# Designing a minibinder for a bacterial phosphatase

How can a small helical protein grip a surface where flexible loops meet helices, and where aromatic, greasy and charged side chains lie close together? It must cover nonpolar patches while supplying partners for the polar groups it buries. The target here is a protein-tyrosine-phosphatase from Pseudomonadota, and the binder has 88 residues.

Target sequence: MESILFVCLGNICRSPTARVVFDHRLQQAGLELLTDSAGTTGYHVGAPPDARAVQAARSRGLDLSGERARQVAVEDFTRFEQIYVMDRSNLRVLQDMRPAHATARVDLLMSLVPDYGLEEVPDPYYGADDGFRQVLDMLETAADRLVESLVARPQP

Starting binder: QTLKEKVKGMSEEEFEEFVKKNNLLEYTRLVFKAEYYAVNGMEEKAFEVLAEIEEKGYVSVFEEYRRASDPDMRYMYELYKRYLERRR

Folding the sequences together gives this model.
């Protein structure tokens, strides 16, 4: 695995956080993977992440301030080997978008942690402030699990 | 600058040229075209595009819009709901 795209609805809360969390963990493990994030819609293109997501990530030593929203593009389905979506609605949209020549795998992010007890990363926008901490906990657990699996198979 | 902001006030000719230059997925192009007409106050034309979207099965994004906090996404969901009611 050499490239991962993280996708949610607006690319301002869950997916930019996922990108930064995973990138940080991969770099700490000495793994060089291409990472990026995008949204299923274009309504927030160019916007920075939600300030609450930025603040919650900062409390964990993670910096989202350089992230900017973009929409999923046709090239994403071949440029990235793996696309992780946050929820089943994101998954359905990508399945409908997928061009005939697509090579990317599209899976729920929490498929990395099947024993977690939640299959979807909830949208924290509507919840109480601890929703952003919950999302971070889930993303950090998933990132640690991915790194563990990549380190365990040093090939080829 | 959001995609919505870029196309507000565009003529149809300018919008079609913009779409051609960006080489969008068919799904994205049609949804964006419906949004273009809606943002520019052309509801009847937006309904024509929504009919094409429904025929092709490209309706999944409106479920995301139903749950979104963003008022523009919610407006697009309400537009889609009005389309469904009208076509009965």

All structures and outcomes here are computed, and none has been tested by experiment. Each mutant carries replacements in the binder and is compared with the reference, the best design so far.

## Mutant 1

Q: What does L3→F/T28→G do to the starting design?

A: Predicted affinity falls sharply. Binder L3 only grazes target G42 and V45, and T28, in helix 3, grazes target Q71 and M97. The mutant has no reliable pose, and such light contacts do not explain the loss.

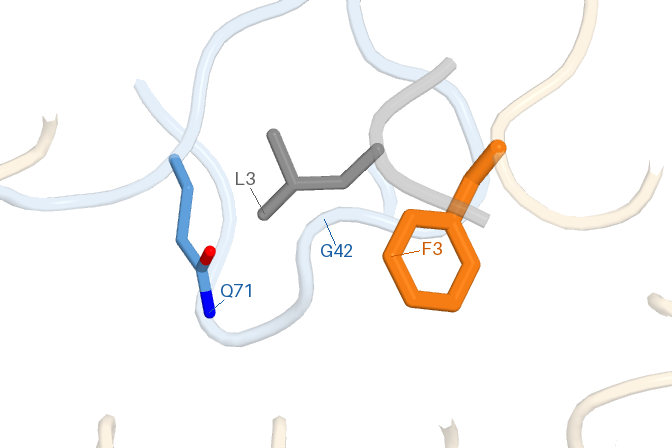
L3→F near target G42 and Q71, overlaid on the earlier pose, with the old side chain gray, the new one orange and target residues blue. These views use one predicted model apiece and draw its polar contacts as dashes; a bond that most other predictions lack is treated as absent in the text.

## Mutant 2

Q: How does T2→I/E35→L fare?

A: It is predicted to bind far more weakly, with no dependable pose. Binder T2 skims the target's Y43 loop, while E35, in helix 3, packs against Y43 and hydrogen-bonds to it. Leucine's side chain cannot make that bond, a plausible cost, though T2→I may contribute.

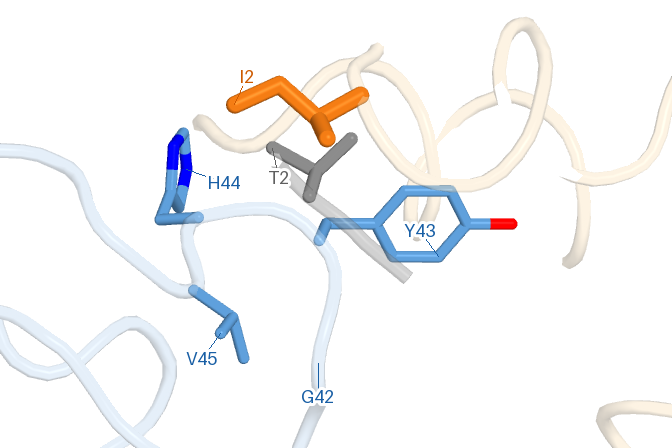
T2→I overlaid on the earlier pose, beside target G42, Y43, H44 and V45.

## Mutant 3

Q: What follows from T28→G/A68→I?

A: Predicted affinity decreases greatly. Binder loop residue A68 lies at the fringe of target L9 and Y126. Isoleucine might crowd them, but with two replacements and an uncertain pose, the cause stays open.

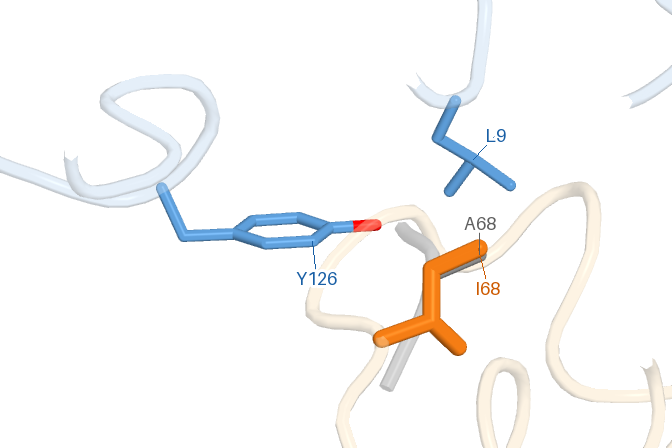
A68→I with target L9 and Y126.

## Mutant 4

Q: What is the effect of L3→S/Y27→R?

A: The mutant is expected to be a much weaker binder, and cannot be placed with confidence. In helix 3, Y27 rests against target V93, D96 and M97. A charged arginine may suit this partly greasy patch poorly, although shrinking L3 could also matter.

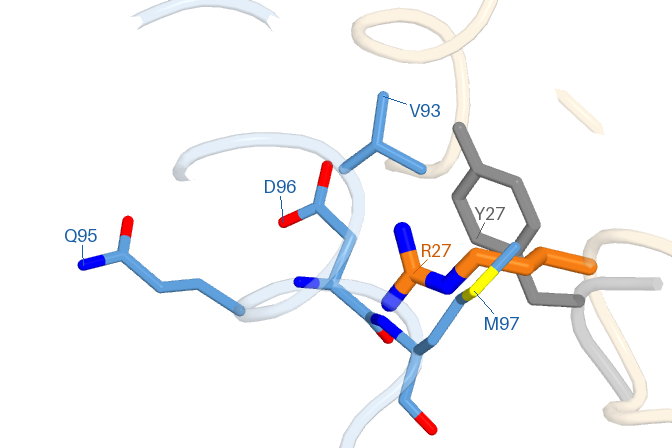
Y27→R overlaid on the earlier pose, near target V93, D96 and M97.

## Mutant 5

Q: Does N23→G/G57→E change anything?

A: Predicted affinity is essentially unchanged, so the starting design remains the reference. Both binder loop positions are peripheral: 23 loses a glancing contact with target V74, and 57 still just brushes target D96. Gains elsewhere at target Y43 and Q71 may offset lost packing at V93, D96 and P99.

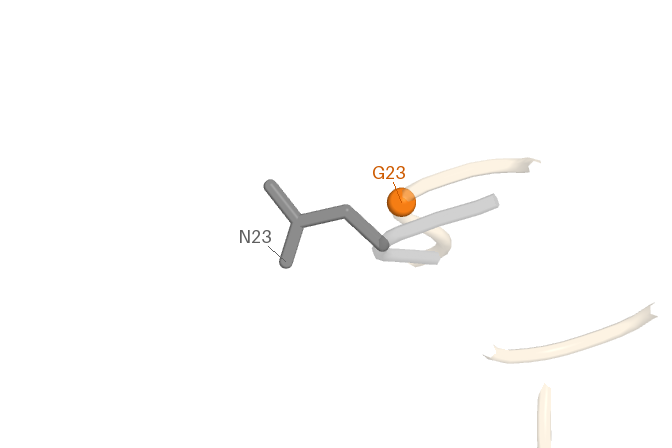
N23→G, with the old binder overlaid on the new pose and no target residue near enough to draw.

## Mutant 6

Q: What happens with L3→F/E35→H?

A: Predicted affinity increases, and this mutant becomes the reference. F3, in helix 1, now packs against target Y43, while H35 preserves the glutamate's packing and hydrogen bond there. Two rings may cradle the tyrosine better, though neither replacement earns the credit alone. Binder Y27 and T28 also gain hydrogen bonds, to the target's T40 backbone and Q71 respectively.

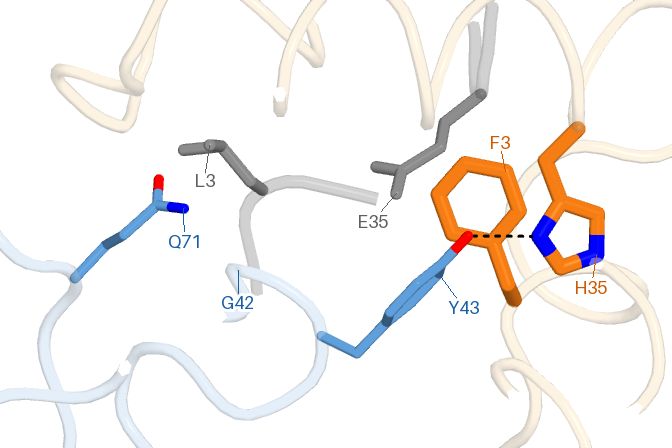
E35→H/L3→F with target G42, Y43 and Q71.

## Mutant 7

Q: How does Y27→Q/F62→L compare?

A: It is predicted to bind more tightly, and both replacements are kept. Q27 retains packing on target M97 but gives up the tyrosine's V93 contact and hydrogen bonds to T40 and Q71. Position 62, in helix 5, has no lasting target contact either way. Nearby binder Y65 gains contacts with target L9 and T41, including a hydrogen bond to T41, suggesting that the helix seats better.

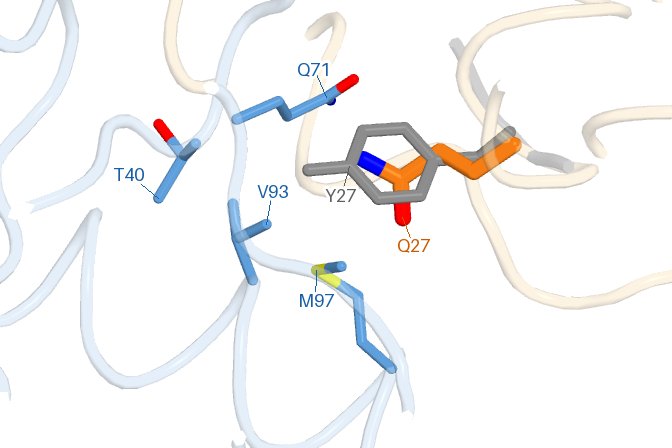
Y27→Q with target T40, Q71, V93 and M97.

## Mutant 8

Q: What comes of F32→I/V61→F?

A: The pair is expected to reduce affinity greatly. In helix 3, F32 covers target G42 and Y43, whereas isoleucine reaches only Y43. In helix 5, V61 packs against target V93, but phenylalanine finds no stable contact, perhaps being too bulky. Binder V31 and Y65 also lose packing.

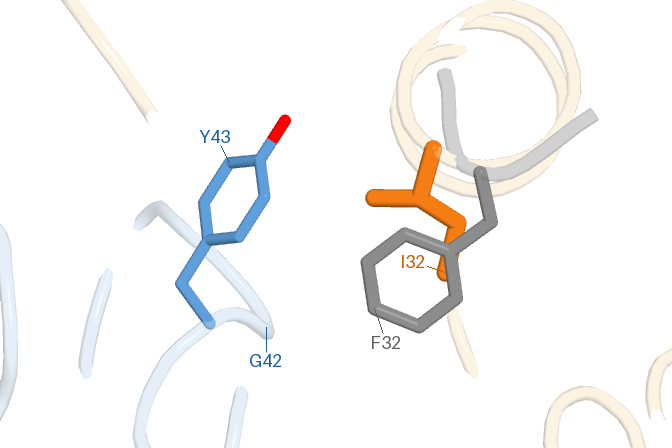
F32→I beside target G42 and Y43.

## Mutant 9

Q: What does T28→G/R74→K do?

A: Predicted affinity rises, giving a new reference. Glycine surrenders the threonine's hydrogen bond and packing with target Q71, but binder L24 now packs against Q71, and L25 bonds to it through its backbone and touches target V72. Removing the side chain may let this loop settle closer. Binder position 74, in helix 6, makes no regular target contact. T28→G also appears in mutants 1 and 3, so its effect seems to depend on context.

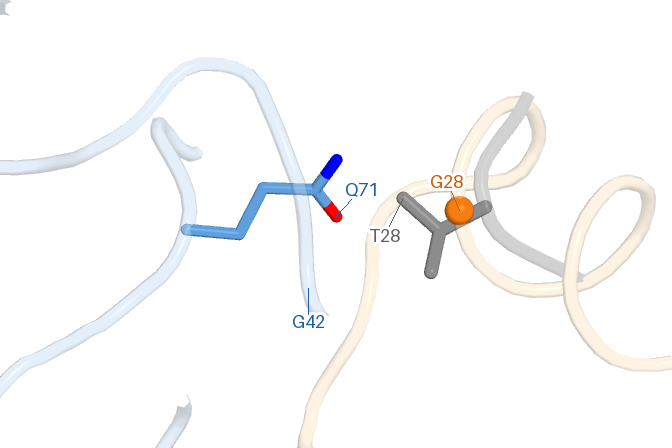
T28→G near target G42 and Q71.

## Mutant 10

Q: What about V61→A alone?

A: This replacement is expected to enhance affinity, and it is carried forward. Valine packs against target V93, which alanine hardly reaches, so the contacts do not explain the gain. Alanine favors helices and takes little room, which may help helix 5, consistent with phenylalanine's showing in mutant 8.

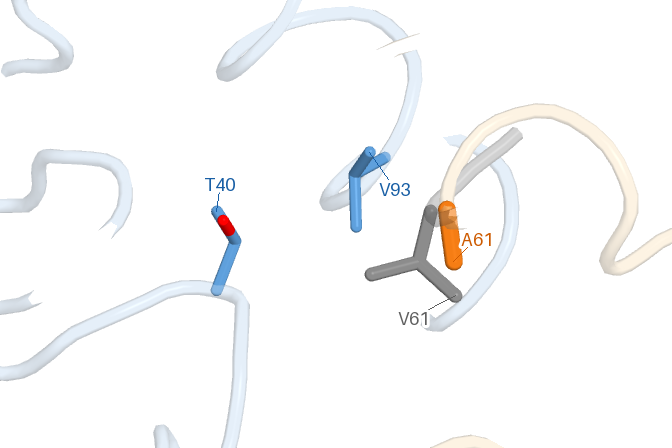
V61→A with target T40 and V93.

## Mutant 11

Q: How does F32→I/S69→Y perform?

A: It is predicted to bind more weakly. Binder loop residue 69 keeps its contacts with target Y125 and Y126, adding I12, D123 and a backbone hydrogen bond to Y126. However, I32 again misses target G42, and binder L25 loses its bond to Q71. Those losses may outweigh the tyrosine's wider reach.

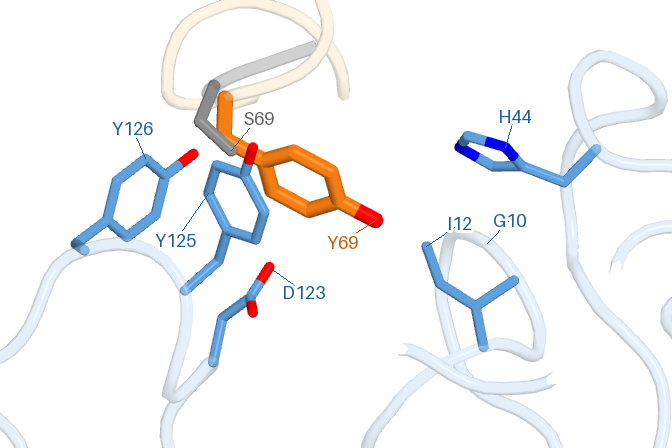
S69→Y among target I12, D123, Y125 and Y126.

## Mutant 12

Q: What results from E64→Q/K74→Y?

A: Predicted affinity decreases. In helix 5, E64 hydrogen-bonds to target T40 and N90 and packs against L9, S89 and V93. Glutamine removes the like-charge pairing with target D87 but loses N90 and S89, suggesting that the carboxylate is worth its cost. Binder position 74 also stops brushing target Y126, and binder D70 loses its bond to target H44.

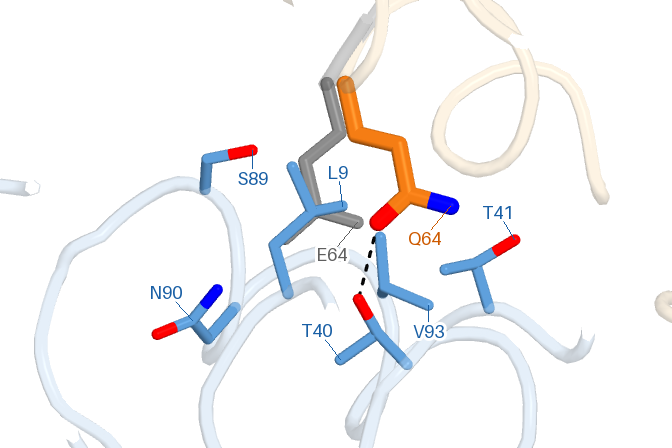
E64→Q with target L9, T40, S89, N90 and V93.

## Mutant 13

Q: What is the outcome of F32→N/Y58→N?

A: Predicted affinity falls steeply, and no trustworthy pose emerges. A small polar asparagine is probably a poor substitute for the ring covering target G42 and Y43. Y58, in helix 5, only skims target D96, but it might support the binder's fold.

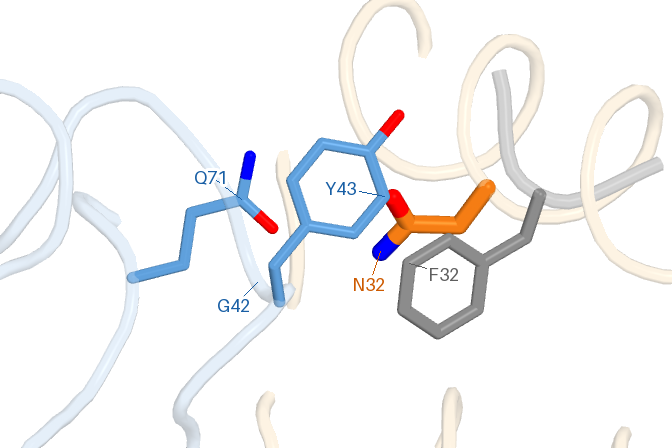
F32→N with target G42, Y43 and Q71.

## Mutant 14

Q: What does L24→Y/G57→Y bring?

A: This is expected to be a far weaker binder, with an unreliable pose. Binder L24 lies against target Q71, and G57 at the edge of D96. Either loop position may lack room for a ring, although 57 accepts glutamate in mutant 5.

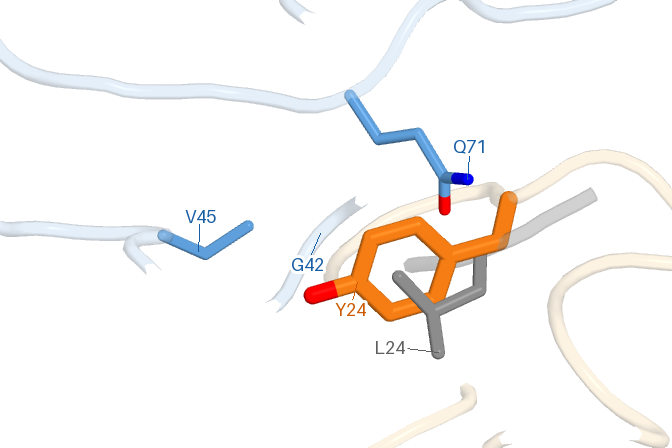
L24→Y near target G42, V45 and Q71.

## Mutant 15

Q: How does Y58→G/E64→D turn out?

A: Predicted affinity decreases markedly. D64 gains a salt bridge with target R92 and a hydrogen bond to S89, but abandons L9, T40, N90 and V93, apparently lacking the reach. G58 loses a faint contact with target D96 and may loosen helix 5. Binder D70's bond to target H44 also goes.

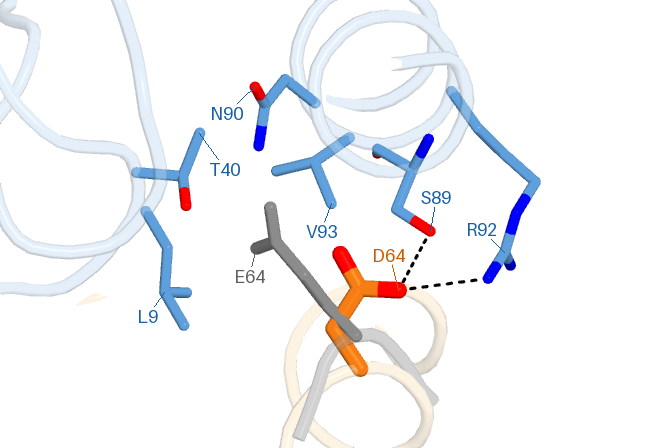
E64→D with target L9, T40, S89, N90, R92 and V93.

## Mutant 16

Q: What does H35→F do on its own?

A: The mutant is predicted to bind much more weakly. Phenylalanine still packs against target Y43 but cannot hydrogen-bond to it, and binder L25 loses contacts with target Q71 and V72. Since glutamate and histidine both make the Y43 bond, while leucine and phenylalanine cannot, position 35 appears to need a polar group.

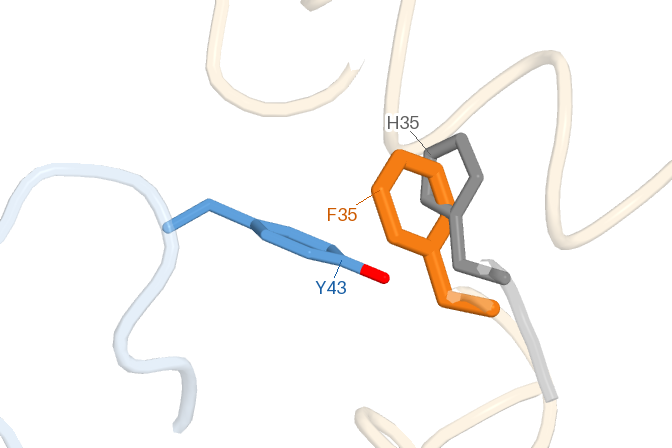
H35→F beside target Y43.

## The final design

Mutant 10 is the best overall, carrying L3→F/Y27→Q/T28→G/E35→H/V61→A/F62→L/R74→K. It is predicted to bind far more tightly than the starting design, with a confidently modelled interface.

Final binder: QTFKEKVKGMSEEEFEEFVKKNNLLEQGRLVFKAHYYAVNGMEEKAFEVLAEIEEKGYVSALEEYRRASDPDMKYMYELYKRYLERRR

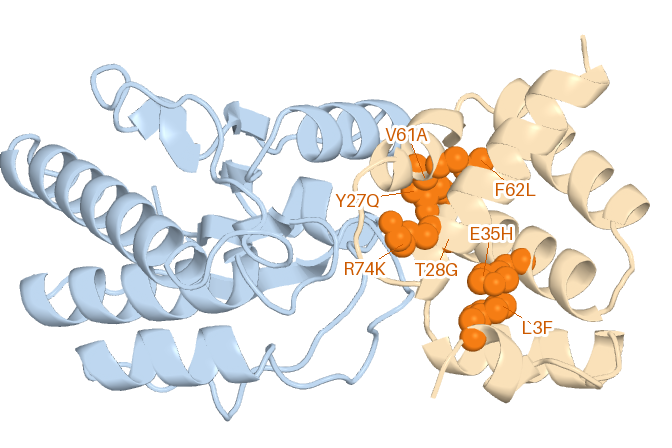
The final complex, with the target pale blue, the binder pale orange and side chains that differ from the start as orange spheres.

## What this target wants

The predictions favor surrounding target Y43, which binder F3, V31, F32, H35, Y65, D72 and M73 all touch. Position 35 does best with a hydrogen-bonding side chain, and 32 with a ring that also covers target G42.

At binder position 64, they favor a glutamate reaching target T40 and N90. Alongside it, Y65 covers target L9 and bonds to T41, while S60 and D70 supply polar partners for target D96 and H44.

Around target Q71 and M97, the favored arrangement has leucines at binder positions 24 and 25, a neutral glutamine at 27 and, in this context, glycine at 28. Position 61 does best small.

The predictions argue against a purely nonpolar residue at 35 or bulk at 61, and against giving up F32 or E64 for new contacts elsewhere. Only the replacements V61→A and H35→F are tested alone, so the other preferences are less certain.